Client: The target is a CYTH domain-containing protein from Acidobacteriota: MKHAHPMEIEMKFRIPALAPARLRLEACGFLLASAQGPELSVLWDRDGELRAQGGALRLRRYGGTATLTWKGARVPDPLLKIRPEVETTVGDPAALEGILGQMGFGPVFEMRKSRSVWNRGALVACLDEAPFGCYLELEGSPGAIREAMGQLGLEEAQVEPRSYVTLFRELG

The starting minibinder has 78 residues: SFAEEAQEAARYLGLLIQFVRAHPDDPELAREFDAAWDRNPLRKRETGVFSFDDFKDDLFAYPRRAEVRGEFEAVAAQ

In silico complex, binder last:
Amino acid sequence: MKHAHPMEIEMKFRIPALAPARLRLEACGFLLASAQGPELSVLWDRDGELRAQGGALRLRRYGGTATLTWKGARVPDPLLKIRPEVETTVGDPAALEGILGQMGFGPVFEMRKSRSVWNRGALVACLDEAPFGCYLELEGSPGAIREAMGQLGLEEAQVEPRSYVTLFRELG
Amino acid sequence: SFAEEAQEAARYLGLLIQFVRAHPDDPELAREFDAAWDRNPLRKRETGVFSFDDFKDDLFAYPRRAEVRGEFEAVAAQ
Repeated sequence: MKHAHPMEIEMKFRIPALAPARLRLEACGFLLASAQGPELSVLWDRDGELRAQGGALRLRRYGGTATLTWKGARVPDPLLKIRPEVETTVGDPAALEGILGQMGFGPVFEMRKSRSVWNRGALVACLDEAPFGCYLELEGSPGAIREAMGQLGLEEAQVEPRSYVTLFRELG
Repeated sequence: SFAEEAQEAARYLGLLIQFVRAHPDDPELAREFDAAWDRNPLRKRETGVFSFDDFKDDLFAYPRRAEVRGEFEAVAAQ
């Protein structure tokens, strides 16, 4: 339900397990927006063009909803992931896949993880379990992220600067 | 192109974030940015068409204090 923000600003943290982080999110006033459950993300590309530009086109299925997301290249930052992002829900993902195929796009990479989504005002937190470990992501303004980081007891040493795409390619 | 406009807007956003980070003695700057950021997701073009140039222009209206904005614009021009 995140509306029309054209830029993603986020920080990802390595965490030892989901349950303590979930309890801390609840204690800090985050409300569950989407239940912990499987997420399937498939990257689509045409002749590697998006990857060569540092971007991605992702069709995600999670919580009974399909979402198409286009992402531009990251801007360098030591802690934050900053990149353009445009997304929308998709009512008929099979039809969308057919449309993409007709335009020369094909599926090029698949990622599966477990996710829950939590909101506190405009700030979004995600609890993720991937084959290679557990993570907490905070998405919002840099100030909101920094404030929540302190409240949640998250430290800079826990920051994982790599995207999930990179992590899945390297560790998955 | 859409992608080029998006990357230019992202470049300017990154510079603004670095600028705010470089002024820890000016907490009003960070608060102004956060408030502007929170309002921005609610803006919708009447036609449904999204423009990264419009988003970037909104970012350049920030910082609102003239002397601070001039300092940022000088950094961003490089």

What is the site like?

Consultant: Binder helices 1 to 3 meet a largely nonpolar patch including target Met7, Ile9, Trp70, Ile82, Pro84 and Pro142, bordered by polar Asp77 and Ser141. All structures and all verdicts on binding here are computed, not measured.

Client: How does the first candidate, I17M+F55Y, fare?

Consultant: Its predicted affinity is lower. Binder Met17 keeps isoleucine's partners, target Ile9, Ile82 and Pro142, and adds Leu80. But Tyr55 loses phenylalanine's hold on target His5, Pro6 and Met7, and the binder shifts. The added hydroxyl may suit that patch poorly.

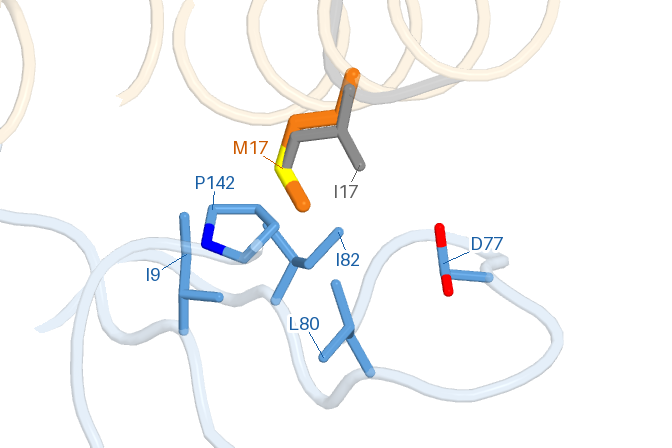
I17M near target Ile9, Leu80, Ile82 and Pro142, with the old side chain gray, the new orange and target residues blue. Only one of the repeated predictions is pictured each time, with dashes for its possible hydrogen bonds; the text follows the consensus of the predictions, so the two can differ.

Client: And L13K+D34E?

Consultant: Predicted affinity is much lower, and no reliable binding arrangement emerges. In the parent, Leu13 nestles against target Met7, Ile9 and Ile82, while Asp34 hydrogen-bonds to target Ser141. Burying lysine's charge is probably costly, though either swap could be responsible.

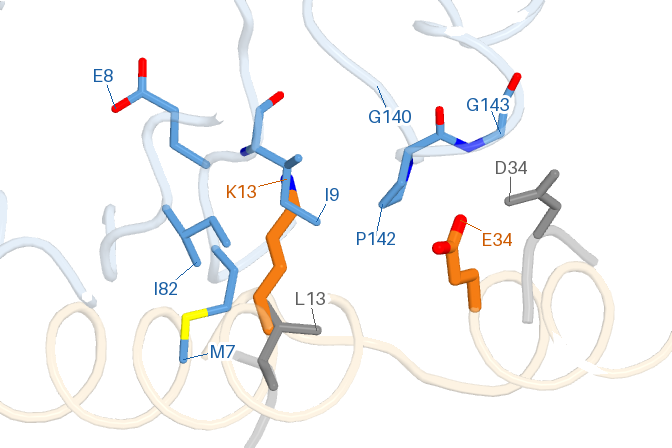
L13K+D34E laid onto the parent's pose, near target Met7, Ile9, Ile82 and Pro142.

Client: What about R21K+F52Y?

Consultant: Predicted affinity is essentially unchanged. Binder position 21 loses its salt bridge to target Asp77. Tyr52 keeps most of phenylalanine's contacts, giving up target Trp70 but hydrogen-bonding to the backbone of Pro6 and Glu85. Gains and losses may cancel; the parent stays.

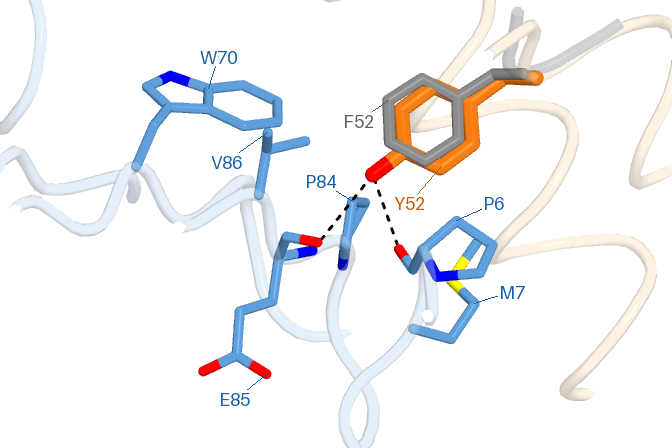
F52Y beside target Pro6, Trp70, Pro84 and Glu85.

Client: K44A+F50W?

Consultant: This leaves predicted affinity about level. Binder position 44 has no lasting target contact either way. Loop residue Phe50 rests on target Pro6, whereas the larger tryptophan only grazes Pro6 and Val86.

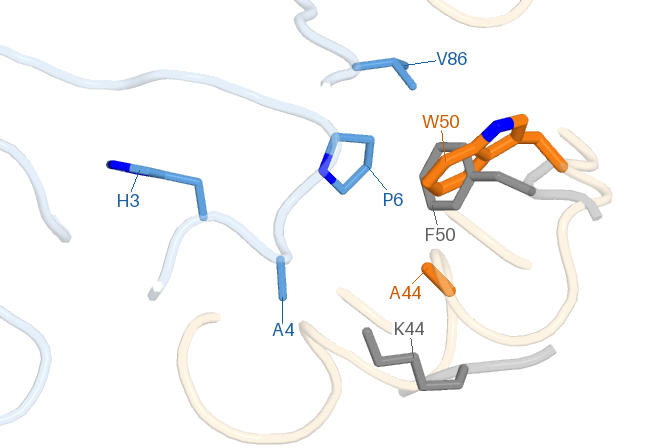
K44A+F50W with target Pro6 and Val86.

Client: How about I17D+F50Q?

Consultant: Predicted affinity comes out lower. Binder Asp17 abandons isoleucine's nonpolar contacts and sits near the like-charged target Asp77, plausibly a penalty despite a new salt bridge to Arg146. Gln50 lets go of target Pro6, and the pose moves.

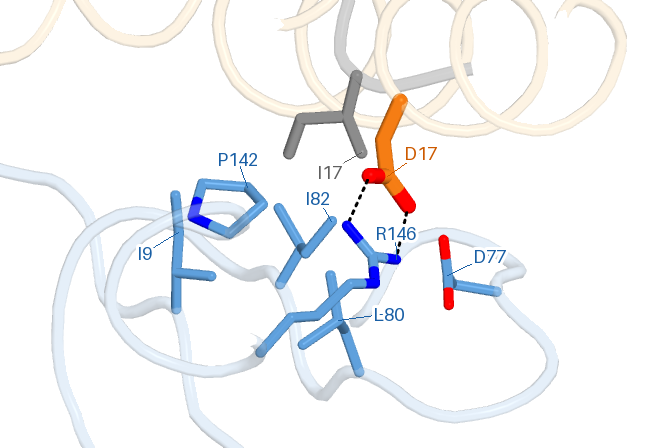
I17D among target Ile9, Asp77, Ile82 and Arg146.

Client: What does A30Q+P41F do?

Consultant: It gives much higher predicted affinity and becomes the parent. In helix 2, Gln30 reaches target Gly143, where alanine had no steady contact. Pro41 touched target His5; Phe41 instead lies against Ala122 and Val124 as the binder repositions. Covering that nonpolar surface and removing a helix-straining proline could both help.

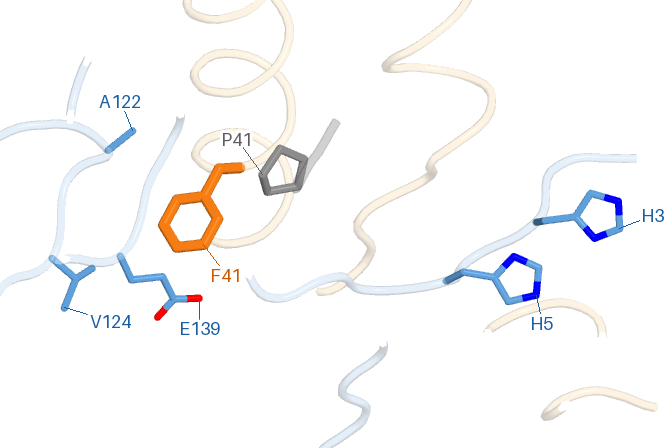
P41F with target His5, Ala122 and Val124.

Client: And A10I+D34E on that parent?

Consultant: Predicted affinity is far lower. Binder Ile10 adds target Val75, Ile82 and Arg83 to alanine's Met7 and Pro84, but nearby Ala6 loses target His5 and Pro84, suggesting crowding. Glu34 retains aspartate's hydrogen bonds to target Ser141 and Gly143, so its contacts show no obvious defect.

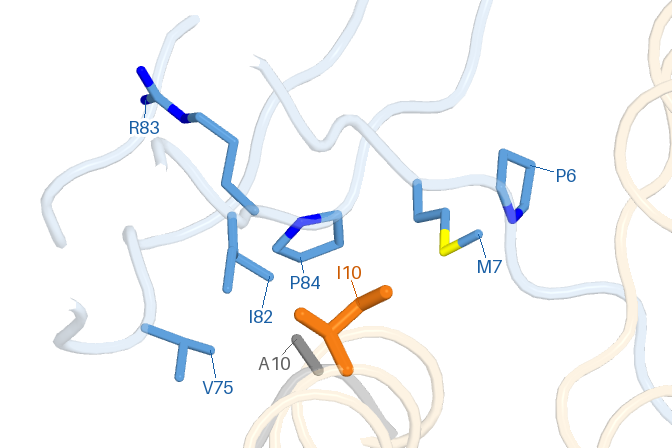
A10I amid target Met7, Val75, Ile82 and Pro84.

Client: What comes of E5R+G14A?

Consultant: There is no appreciable change in predicted affinity. In helix 1, Arg5 leans on target His3 and Ala14 on Val75, which the old residues only brushed. These added contacts apparently count for little, and neither swap is kept.

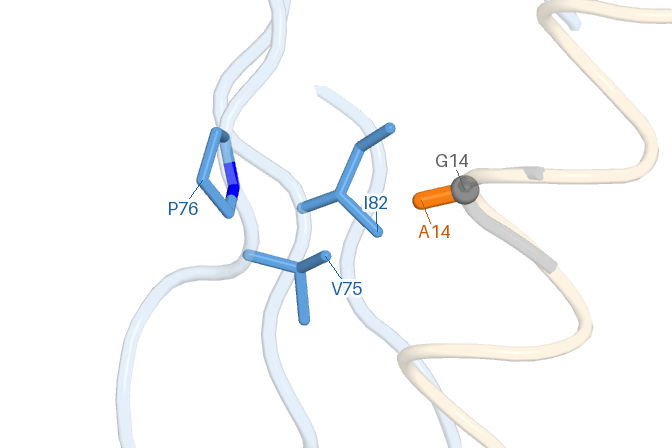
G14A near target Val75, Pro76 and Ile82.

Client: R11P+D54E?

Consultant: The pair has sharply lower predicted affinity. Binder position 11 skims target Val75 either way, while Glu54 gains a salt bridge to target Lys2. Proline probably distorts helix 1: binder Gln7 loses its hydrogen bond to target Ala73, and Ala6 leaves Trp70.

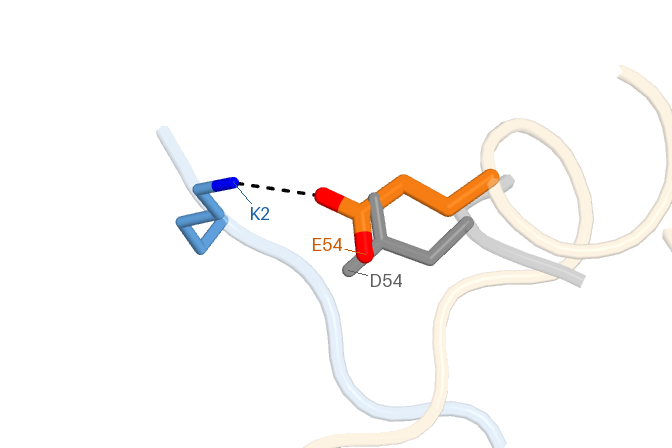
D54E beside target Lys2.

Client: How does Q18W+D34W turn out?

Consultant: Far lower in predicted affinity, without a dependable pose. The parent's Gln18 hardly reaches target Pro76, but its Asp34 bonds to target Ser141 and the Gly143 backbone. Tryptophan there may be too bulky and cannot accept those hydrogen bonds.

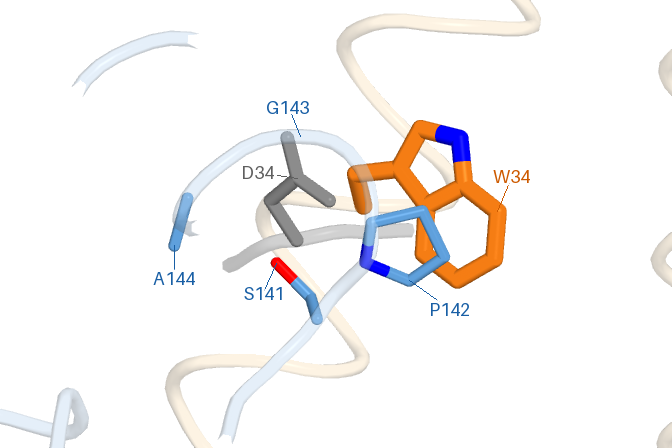
D34W near target Ser141, Pro142, Gly143 and Ala144.

Client: What about D25G+R65W?

Consultant: Predicted affinity is higher, making this the new parent. Neither binder position, in a loop and helix 4 respectively, steadily touches the target before or after. Elsewhere, binder Ile17 gains target Leu80 and Asp38 hydrogen-bonds to Ser141. The effect seems indirect, and the swapped residues' contacts don't explain it.

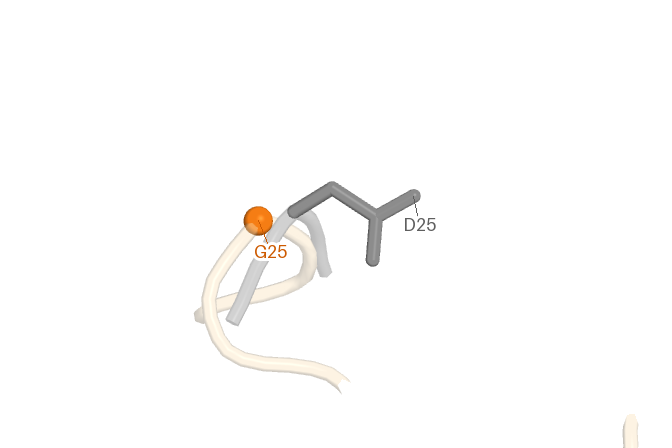
D25G, with no target residue close enough to draw.

Client: And F2A+Q30I?

Consultant: That yields lower predicted affinity. Binder Phe2 covers target His5, Trp70 and Val86, while alanine scarcely reaches His5. Ile30 touches target Gly143 as glutamine did, so the missing ring is the likelier cause.

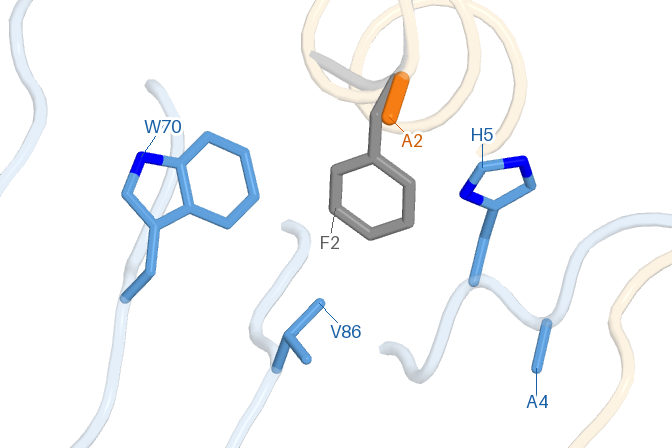
F2A with target His5, Trp70 and Val86.

Client: L42M+F52L?

Consultant: Predicted affinity ends up much lower. Binder Met42 adds target Gly121 to leucine's contact with Ala122. Phe52 by now only grazes the target, and Leu52 has no steady contact. Binder Leu13 and Ile17 each lose a contact too, so the ring may support the binder's shape, but the cause is unclear.

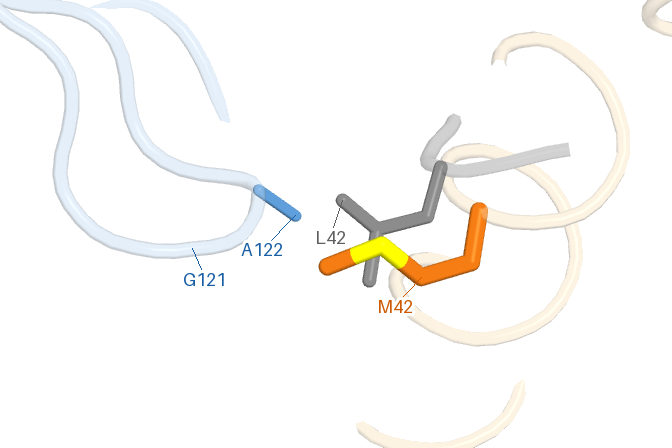
L42M beside target Gly121 and Ala122.

Client: What happens with F2D+D34L?

Consultant: Again, predicted affinity is far lower. Binder Asp2 trades the ring's nonpolar contacts for a backbone hydrogen bond with target His5. Leu34 touches target Ala144 but cannot make aspartate's bonds to Ser141 and Gly143. Each swap arguably mismatches its surroundings.

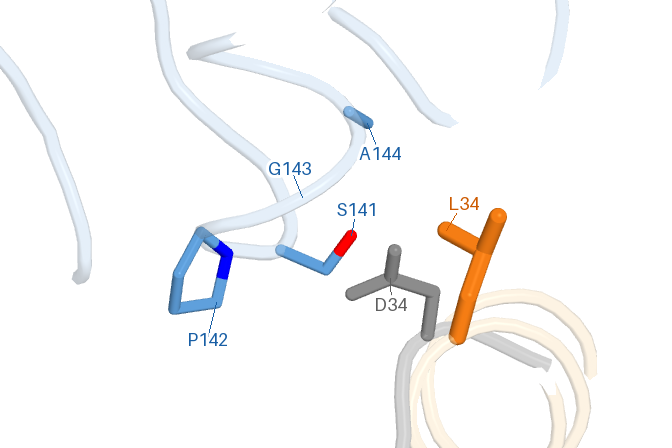
D34L near target Ser141, Gly143 and Ala144.

Client: And A6N+Q30A?

Consultant: Predicted affinity holds roughly steady, so the parent stays. Binder Asn6 keeps alanine's contacts with target Trp70 and Pro84 and adds His5, while Ala30 loses Gly143. This hints that Phe41 mattered more than Gln30 earlier, although Asn6 could be compensating.

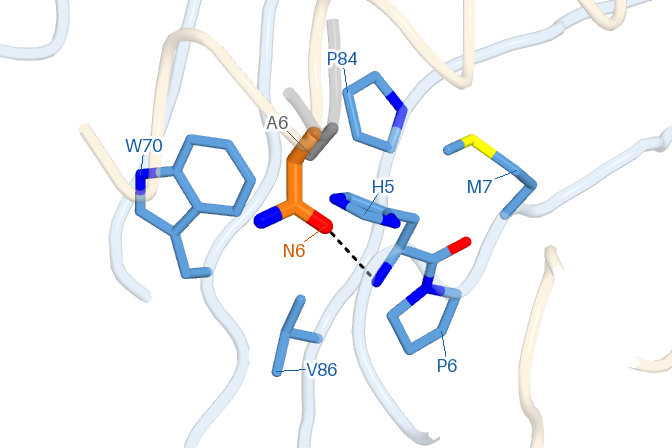
A6N among target His5, Trp70 and Pro84.

Client: Which design is best overall?

Consultant: The one carrying D25G+A30Q+P41F+R65W, with a confidently modelled interface and much higher predicted affinity than the start: SFAEEAQEAARYLGLLIQFVRAHPGDPELQREFDAAWDRNFLRKRETGVFSFDDFKDDLFAYPRWAEVRGEFEAVAAQ

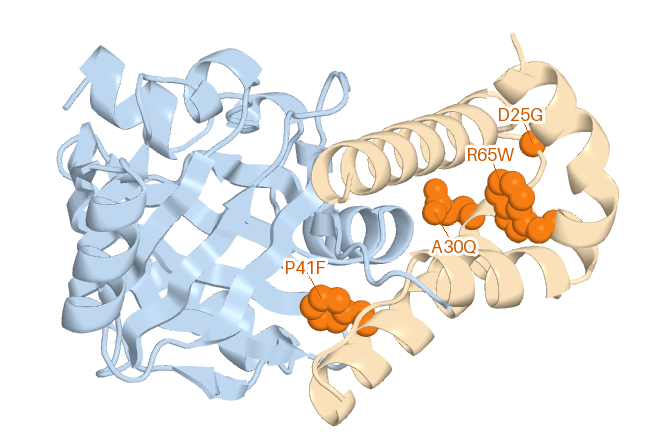
The final complex, target pale blue and binder pale orange, with side chains that differ from the start as orange spheres.

Client: What does this target want from a binder?

Consultant: Since swaps come in pairs, individual roles are inferences. The predictions favor a nonpolar face on helix 1: aromatic Phe2 over target Trp70 and Val86, small Ala10 against Met7 and Pro84, and aliphatic Leu13 and Ile17 around Ile82. On helix 2, they favor Phe41 against target Ala122 and Val124, and short, polar Asp34 at Ser141 and Gly143. Every candidate replacing Asp34 has far lower predicted affinity, even with glutamate.

Binder Gln7, Phe33 and Trp37 also line the interface, but are untested. Position 52 seems to prefer a ring, and Gly25 with Trp65 is favored for unclear reasons, while positions 5, 6, 14, 21, 30 and 44 look more forgiving. The predictions argue against charges at 2, 13 or 17, extra bulk at 10 or 34, and proline within helix 1.